Researcher: The target is the PIN domain nuclease of a toxin-antitoxin system from Acidobacteriota: MTAYLLDTHYWIWLQLGDASQLKSDARDELLAIQRKRTLFLSAISILEIARLSSDGLLDLSMSVDQFVEVAIRSGGLQLLPLTTRILIESTRLPGTIHCDPADRLLVATTREHGLTLVTRDKALNKYAEQGHLNAYKL

The starting binder is a nanobody: EVQLVESGGGLVQPGGSLRLSCAASGYTVSSRQNGWYRQAPGKGREFVAAIFVTGLTAYADSVKGRFTISRDNSKNTVYLQMNSLRAEDTAVYYCAAREGVFLRPKYWGQGTQVTVSS

Predicted complex (target, then binder):
């Protein structure tokens, strides 16, 4: 059974509902994966939405604390921490990849747990073609 | 075009209950986060409750345990069940929906008055 890690944009699109970015068939697929308890969220995505909210670039209309609590409560997404191993591996990923630290942490988390990263990011999908990352361009 | 129409407000005694309805058109309520907000006299609009695409719900601390948000996809309607009402719950209640996910909700209903007599 394939397990998936959402990138930060897919988390936001799924939880808040963005029909222009996440069409109904893709949304329903992710909801089905969530019901199977095989849909994961990285702790780095929490930092990203907290920073976006703090900078006024994301208006959740509720506290970041409430938004996160809903996402990771029982029946929601399964939260993966940034372990020492993930932090270190993010600086020495195999192959050629040029992306920001948050994306590197997503890749390292995906690799450490044997997951498939749900992302449209061009650099990350190109990296997946090298065989060092499983990616799903949904 | 997205439209939201609230109903179910009214005058109720403390400890009483009301059920608000928000009939939506122009989108499917399960496809977006839907929320209830309220505005008391002299105050800004504040978050009350949300139901997310996942079906999970969030509540403001002031209403947690007393209010329940739900939706009925067959009627394309979002509900707010308000129990154990208090004077401080007196406000105009609005339902809202987003168009994009990075900015505050774009679509708002007209509002429905809830008055808890004291």
């Amino acid at each position: 059974m394939t397990a998936y890690l959402l990138d930060t944009h897919y988390w936001i699109w799924l939880q808040l509902g963005d029909a222009s970015q996440l069409k109904s068939d893709a949304r329903d697929e992710l909801l089905a994966i969530q019901r199977k308890r095989t849909l994961f969220l990285s702790a780095i995505s929490i930092l990203e939405i907290a920073r976006l909210s703090s900078d006024g670039l994301l208006d959740l209309s509720m506290s970041v604390d409430q938004f996160v609590e809903v996402a990771i409560r029982s029946g929601g997404l399964q939260l993966l921490p940034l372990t020492t191993r993930i932090l270190i591996e993010s600086t020495r990923l195999p192959g050629t990849i040029h992306c920001d630290p948050a994306d590197r942490l997503l890749v390292a988390t995906t690799r450490e747990h044997g997951l498939t990263l749900v992302t449209r990011d061009k650099a990350l999908n190109k990296y997946a073609e090298q065989g060092h990352l499983n990616a799903y361009k949904l | 075009e997205v439209q939201l129409v609230e109903s179910g407000g009214g005058l109720v005694q403390p400890g009483g209950s009301l059920r608000l309805s928000c009939a939506a058109s122009g989108y499917t309520v399960s496809s977006r986060q839907n929320g209830w907000y309220r505005q008391a006299p002299g105050k800004g609009r504040e978050f009350v409750a949300a139901i997310f695409v996942t079906g999970l719900t969030a509540y403001a601390d002031s209403v947690k345990g007393r209010f329940t948000i739900s939706r009925d996809n067959s009627k394309n309607t979002v509900y707010l069940q308000m129990n154990s009402l208090r004077a401080e719950d007196t406000a105009v209640y609005y339902c809202a929906a987003r168009e994009g996910v990075f900015l505050r909700p774009k679509y708002w209903g007209q509002g429905t008055q809830v008055t808890v007599s004291s």

Where does it sit?

Modeller: Numbering each chain sequentially, without an antibody scheme, it covers the target's helical residues from H9 to Q34 and Q66 to A71, plus loops including L57 to M62. CDR1 and CDR2 meet target Q15 and L16, while CDR3 reaches I12, L58 and D59. All structures and changes in binding here are computed, not measured.

Researcher: What does the first step, F102Y with R104P in CDR3, do?

Modeller: The modelled interface improves greatly, making this the current lead. Y102 keeps phenylalanine's contacts with target I12, L58 and the D59 backbone, and adds hydrogen bonds to H9 and W13. P104 rests against target D59, which arginine only grazed. The hydroxyl or a stiffer loop could be responsible.

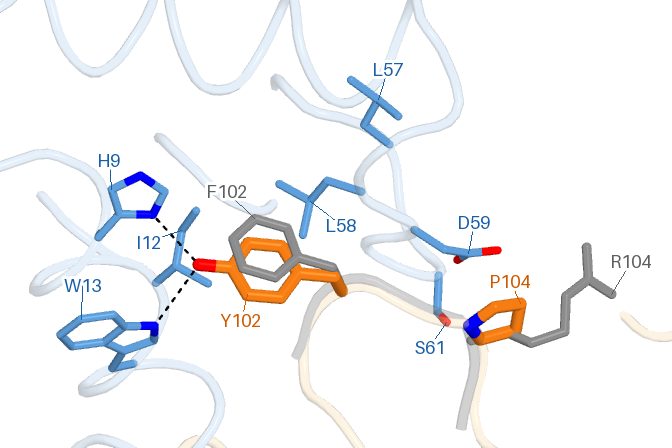
F102Y and R104P near target H9, W13 and D59, with old side chains gray, new ones orange and target residues blue. Throughout, dashed lines are the polar contacts of just the one model drawn; the discussion ignores those that don't recur across predictions.

Researcher: And V53Q with T54N, in CDR2?

Modeller: That ranks lower than the current lead. Q53 adds hydrogen bonds to the target's W13 and L14 backbone. N54 hydrogen-bonds to target Q34 but gives up threonine's contact with L31. Burying amides may cost more than these bonds repay.

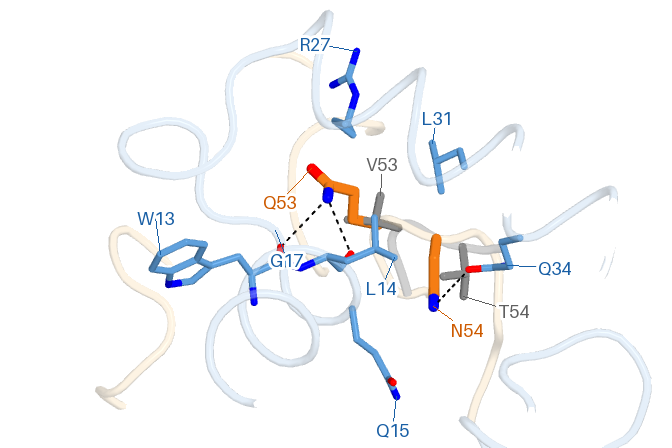
V53Q and T54N with target W13, L14, L31 and Q34.

Researcher: Suppose V53Q comes with Q33M in CDR1?

Modeller: The pair is predicted to destabilize the complex severely. M33 holds target L16 as glutamine did, and Q53 bonds to the target's L14 backbone. Elsewhere, binder T57 loses its hydrogen bond to target R73, and binder Y102 its bond to W13.

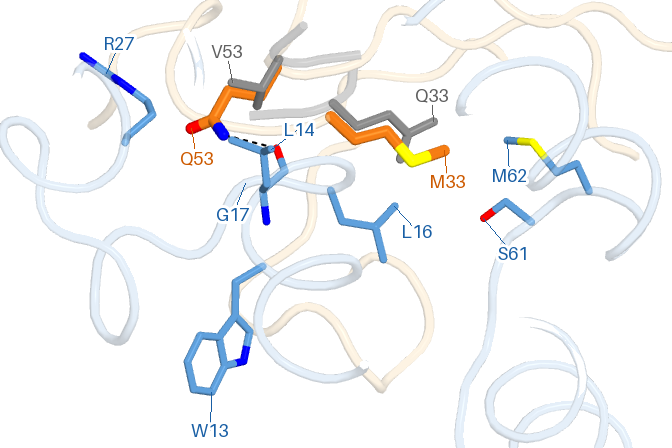
V53Q and Q33M with target L14, L16 and R27.

Researcher: What about V53Q alone?

Modeller: It ranks far worse. Glutamine reaches the target's L14 backbone but loses valine's backbone bond and packing with Q15, while binder T54 slips off target Q34. In this setting, the longer side chain seems to unseat the loop.

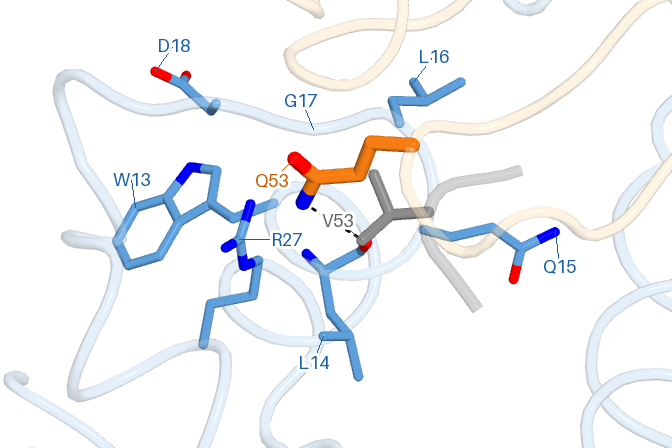
V53Q with target L14, Q15 and R27.

Researcher: And Q33M alone?

Modeller: It is predicted to be tolerated, with no real change, so the current lead stays. Both residues lie against target L16 and pair with its backbone, which needs no side-chain amide.

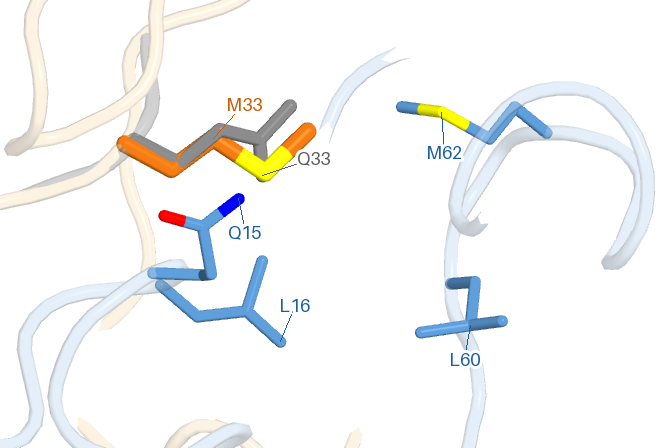
Q33M beside target Q15 and L16.

Researcher: How do F52W and T54S fare in CDR2?

Modeller: The modelled interface deteriorates. F52 sits among target Q15, L16, M62, F67 and V70; tryptophan gains A71 but loses L16. S54 trades packing with target L31 and Q34 for a hydrogen bond to Q15. Either the bulkier ring or the missing methyl might spoil the fit.

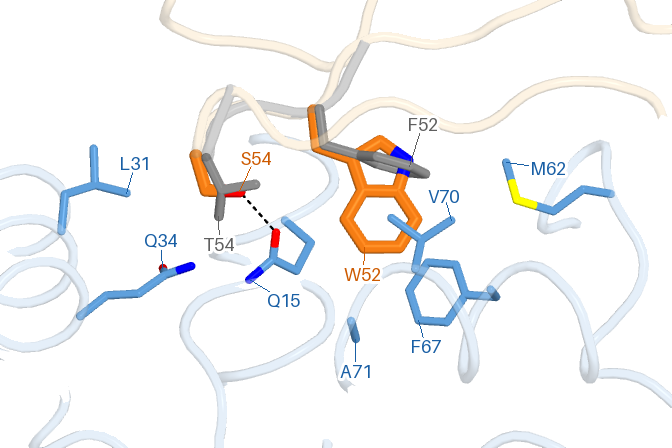
F52W and T54S with target Q15, L31, F67 and A71.

Researcher: What if the change is F52L?

Modeller: That is predicted to be very damaging. Leucine keeps only target Q15, leaving L16, M62, F67 and V70. Hydrophobic character alone appears insufficient: this pocket seems to need the ring's reach.

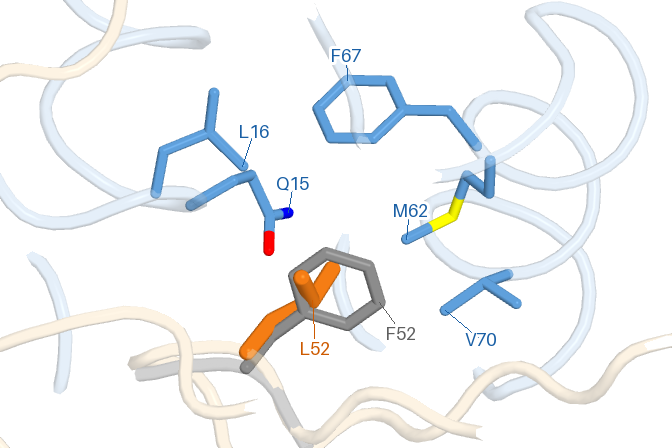
F52L with target Q15, M62, F67 and V70.

Researcher: Next, Y102L with P105Y in CDR3?

Modeller: It ranks far lower, and the binder cannot be placed reliably, so the new contacts are unknown. The pair removes the tyrosine that met target H9, I12, W13 and L58, and a proline on the fringe of S61 that may shape the loop.

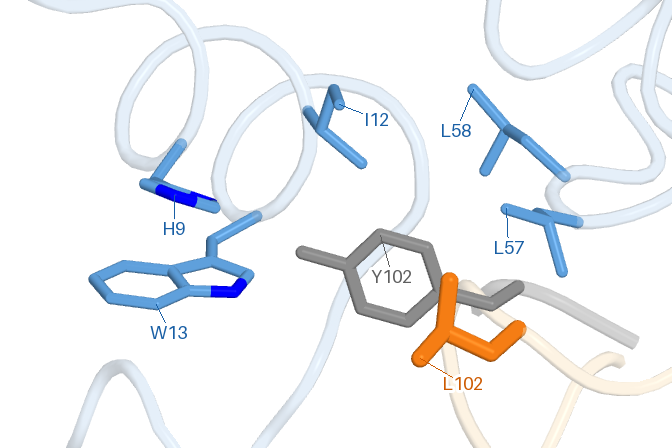
Y102L with target H9, I12, W13 and L58.

Researcher: And S31D in CDR1 with V53P?

Modeller: These are predicted to destabilize the complex greatly. D31 forms a salt bridge with target R27, which serine hardly reached. P53 shifts toward target L16 and G17 and loses the backbone bond to Q15. Proline has no backbone NH to donate, a plausible cause.

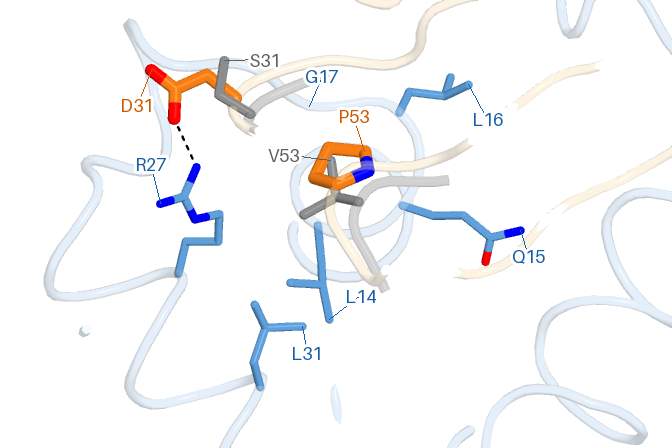
V53P and S31D with target Q15, G17 and R27.

Researcher: What about Q33M with T54N?

Modeller: They rank about level with the current lead, which stays. M33 preserves the contacts with target L16. N54 gains hydrogen bonds to target Q34 but leaves L31, and binder T57 loses its bond to target R73. Gains and losses may cancel.

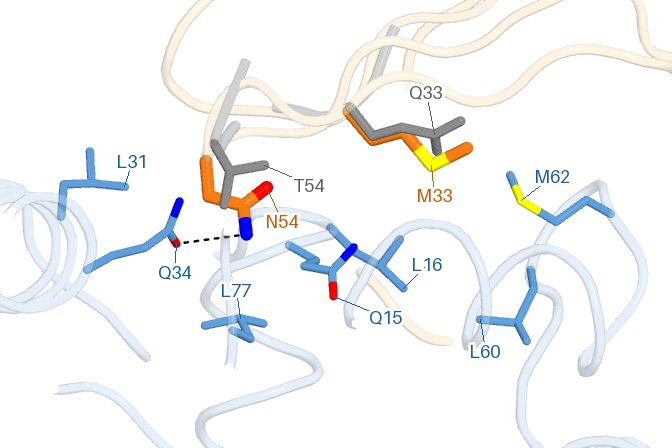
T54N and Q33M with target L16, L31 and Q34.

Researcher: What does R32M do in CDR1?

Modeller: It ranks worse. Arginine only skims target L16 and G17, and methionine makes no lasting contact. However, binder Q33 loses its backbone bond to target L16, and framework Y37 and F47 leave target S61 and M62. R32 may help position the binder indirectly.

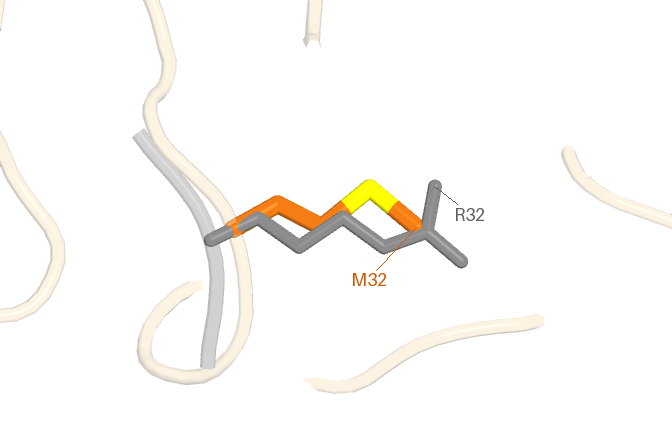
R32M, with the old binder laid onto the new pose.

Researcher: And L103E in CDR3?

Modeller: It is predicted to be advantageous and becomes the current lead. Both side chains merely brush target D59, and the only gain is binder T54 against target Q15, so contacts explain little. Glutamate may suit an exposed position better.

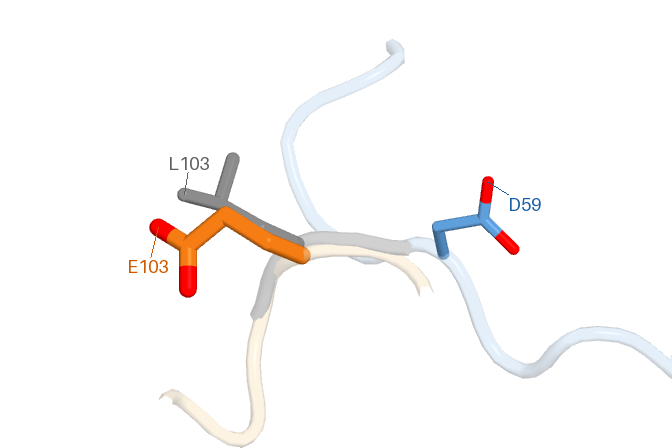
L103E near target D59.

Researcher: How about F52Y with L56I in CDR2?

Modeller: The modelled interface deteriorates sharply. Y52 bonds to the target's L60 backbone but loses V70, while I56 keeps V70 and loses A71. The binder's framework also loses packing with target S61 and M62. A hydroxyl may tilt the ring in its largely nonpolar pocket, though isoleucine could share the blame.

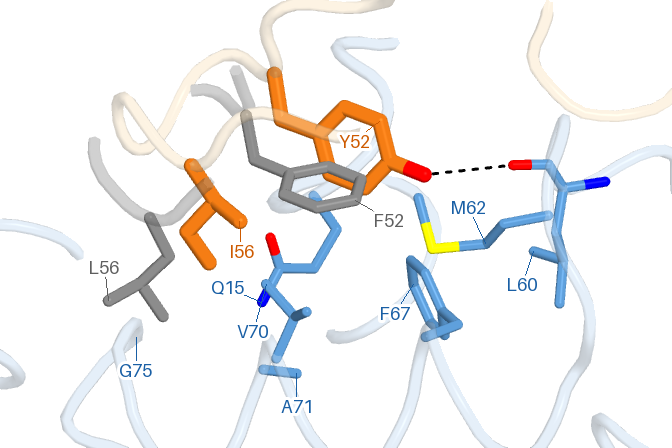
F52Y and L56I with target L60, V70 and A71.

Researcher: And F52L with Y102M?

Modeller: That ranks far lower. L52 again touches only target Q15. M102 retains target L58 but loses I12 and the bonds to H9, W13 and D59. Since F52L was damaging alone, methionine's share is uncertain.

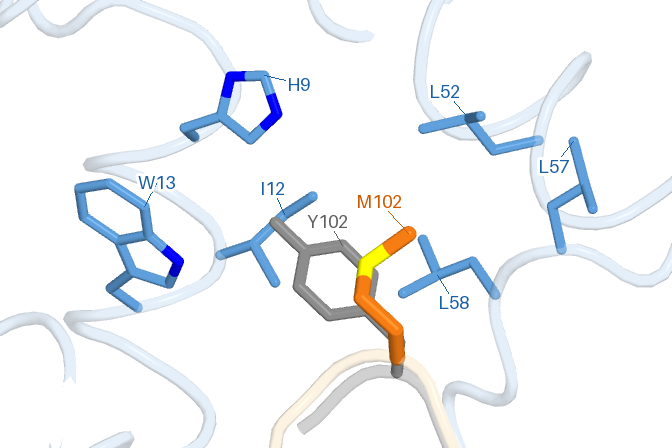
Y102M with target H9, I12, W13 and L58.

Researcher: What of V101I with Y102F in CDR3?

Modeller: The pair is predicted to be highly damaging. I101 adds target W13 to valine's contacts with I12, L16 and D18, but F102 keeps only L58. The starting phenylalanine also held target I12 and D59, so crowding by isoleucine may matter alongside the lost hydroxyl.

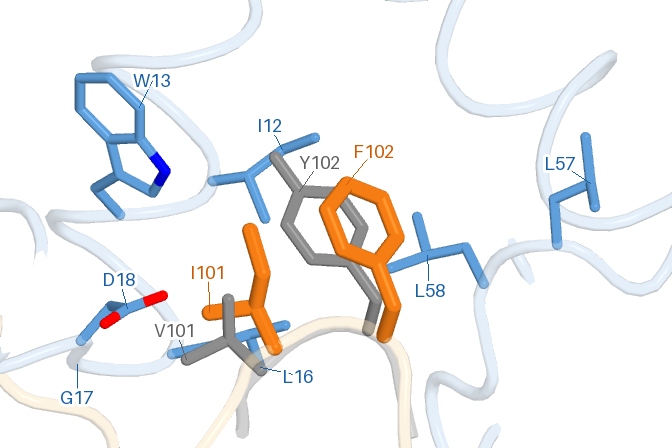
V101I and Y102F with target I12, W13 and L58.

Researcher: What happens with Q33M, V53Q and T54N together?

Modeller: They are predicted to stabilize the complex, giving a new current lead. Q53 bonds to the target's W13 and L14 backbone while keeping valine's backbone bond to Q15. N54 trades target L31 and a bond to Q15 for bonds to Q34, and M33 still holds L16. Binder R98 gains a salt bridge with target D59, although binder Y102 loses its bond to W13. No subset tried earlier helped, so the changes may cooperate, or depend on E103, absent in those steps.

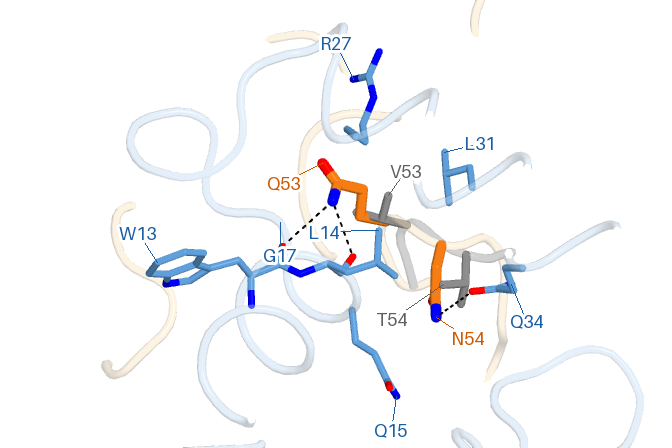
V53Q and T54N with target W13, L14, Q15 and Q34.

Researcher: And S31L with Q53Y?

Modeller: That ranks worse. L31, like the binder's serine before it, scarcely meets the target. Y53 keeps the backbone bond to target Q15 and bonds to R27, but loses the W13 and L14 backbone bonds, which probably suit glutamine's amide better.

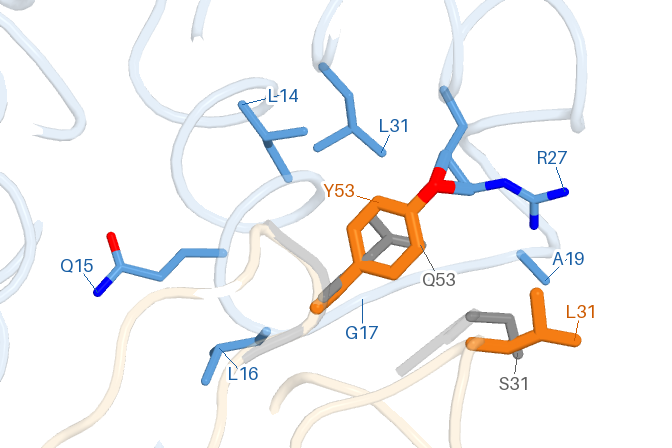
Q53Y and S31L with target L14, Q15 and R27.

Researcher: Which design is best overall?

Modeller: The one carrying Q33M, V53Q, T54N, F102Y, L103E and R104P, which ranks far above the start and has a confidently predicted interface: EVQLVESGGGLVQPGGSLRLSCAASGYTVSSRMNGWYRQAPGKGREFVAAIFQNGLTAYADSVKGRFTISRDNSKNTVYLQMNSLRAEDTAVYYCAAREGVYEPPKYWGQGTQVTVSS

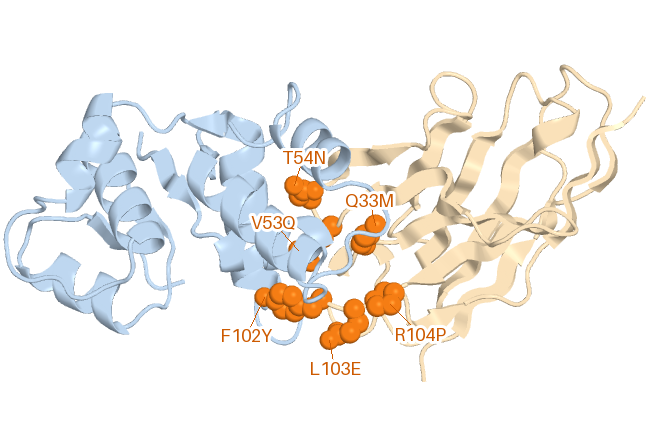
The final complex, with the target pale blue, the binder pale orange and changed side chains as orange spheres.

Researcher: So what does this target want from a binder?

Modeller: The predictions favor phenylalanine at binder position 52, filling the pocket around target M62, F67 and V70, and tyrosine at 102 against I12 and L58, though its side-chain hydrogen bonds do not persist. They favor backbone pairing from binder 33, 53 and 102 to target L16, Q15 and D59, with binder R98 and V101 retained alongside. Amides at 53 and 54 suit the target's helix backbone and Q34, but come out ahead only in the design with M33 and E103. Keep binder R32, E103 and P104. Avoid leucine at 52 and Q53 on its own, and be wary of proline at 53, larger rings at 52 or replacing Y102, each tried only alongside other changes. An extra hydrogen bond or salt bridge often fails to improve the predicted fit when existing contacts are lost.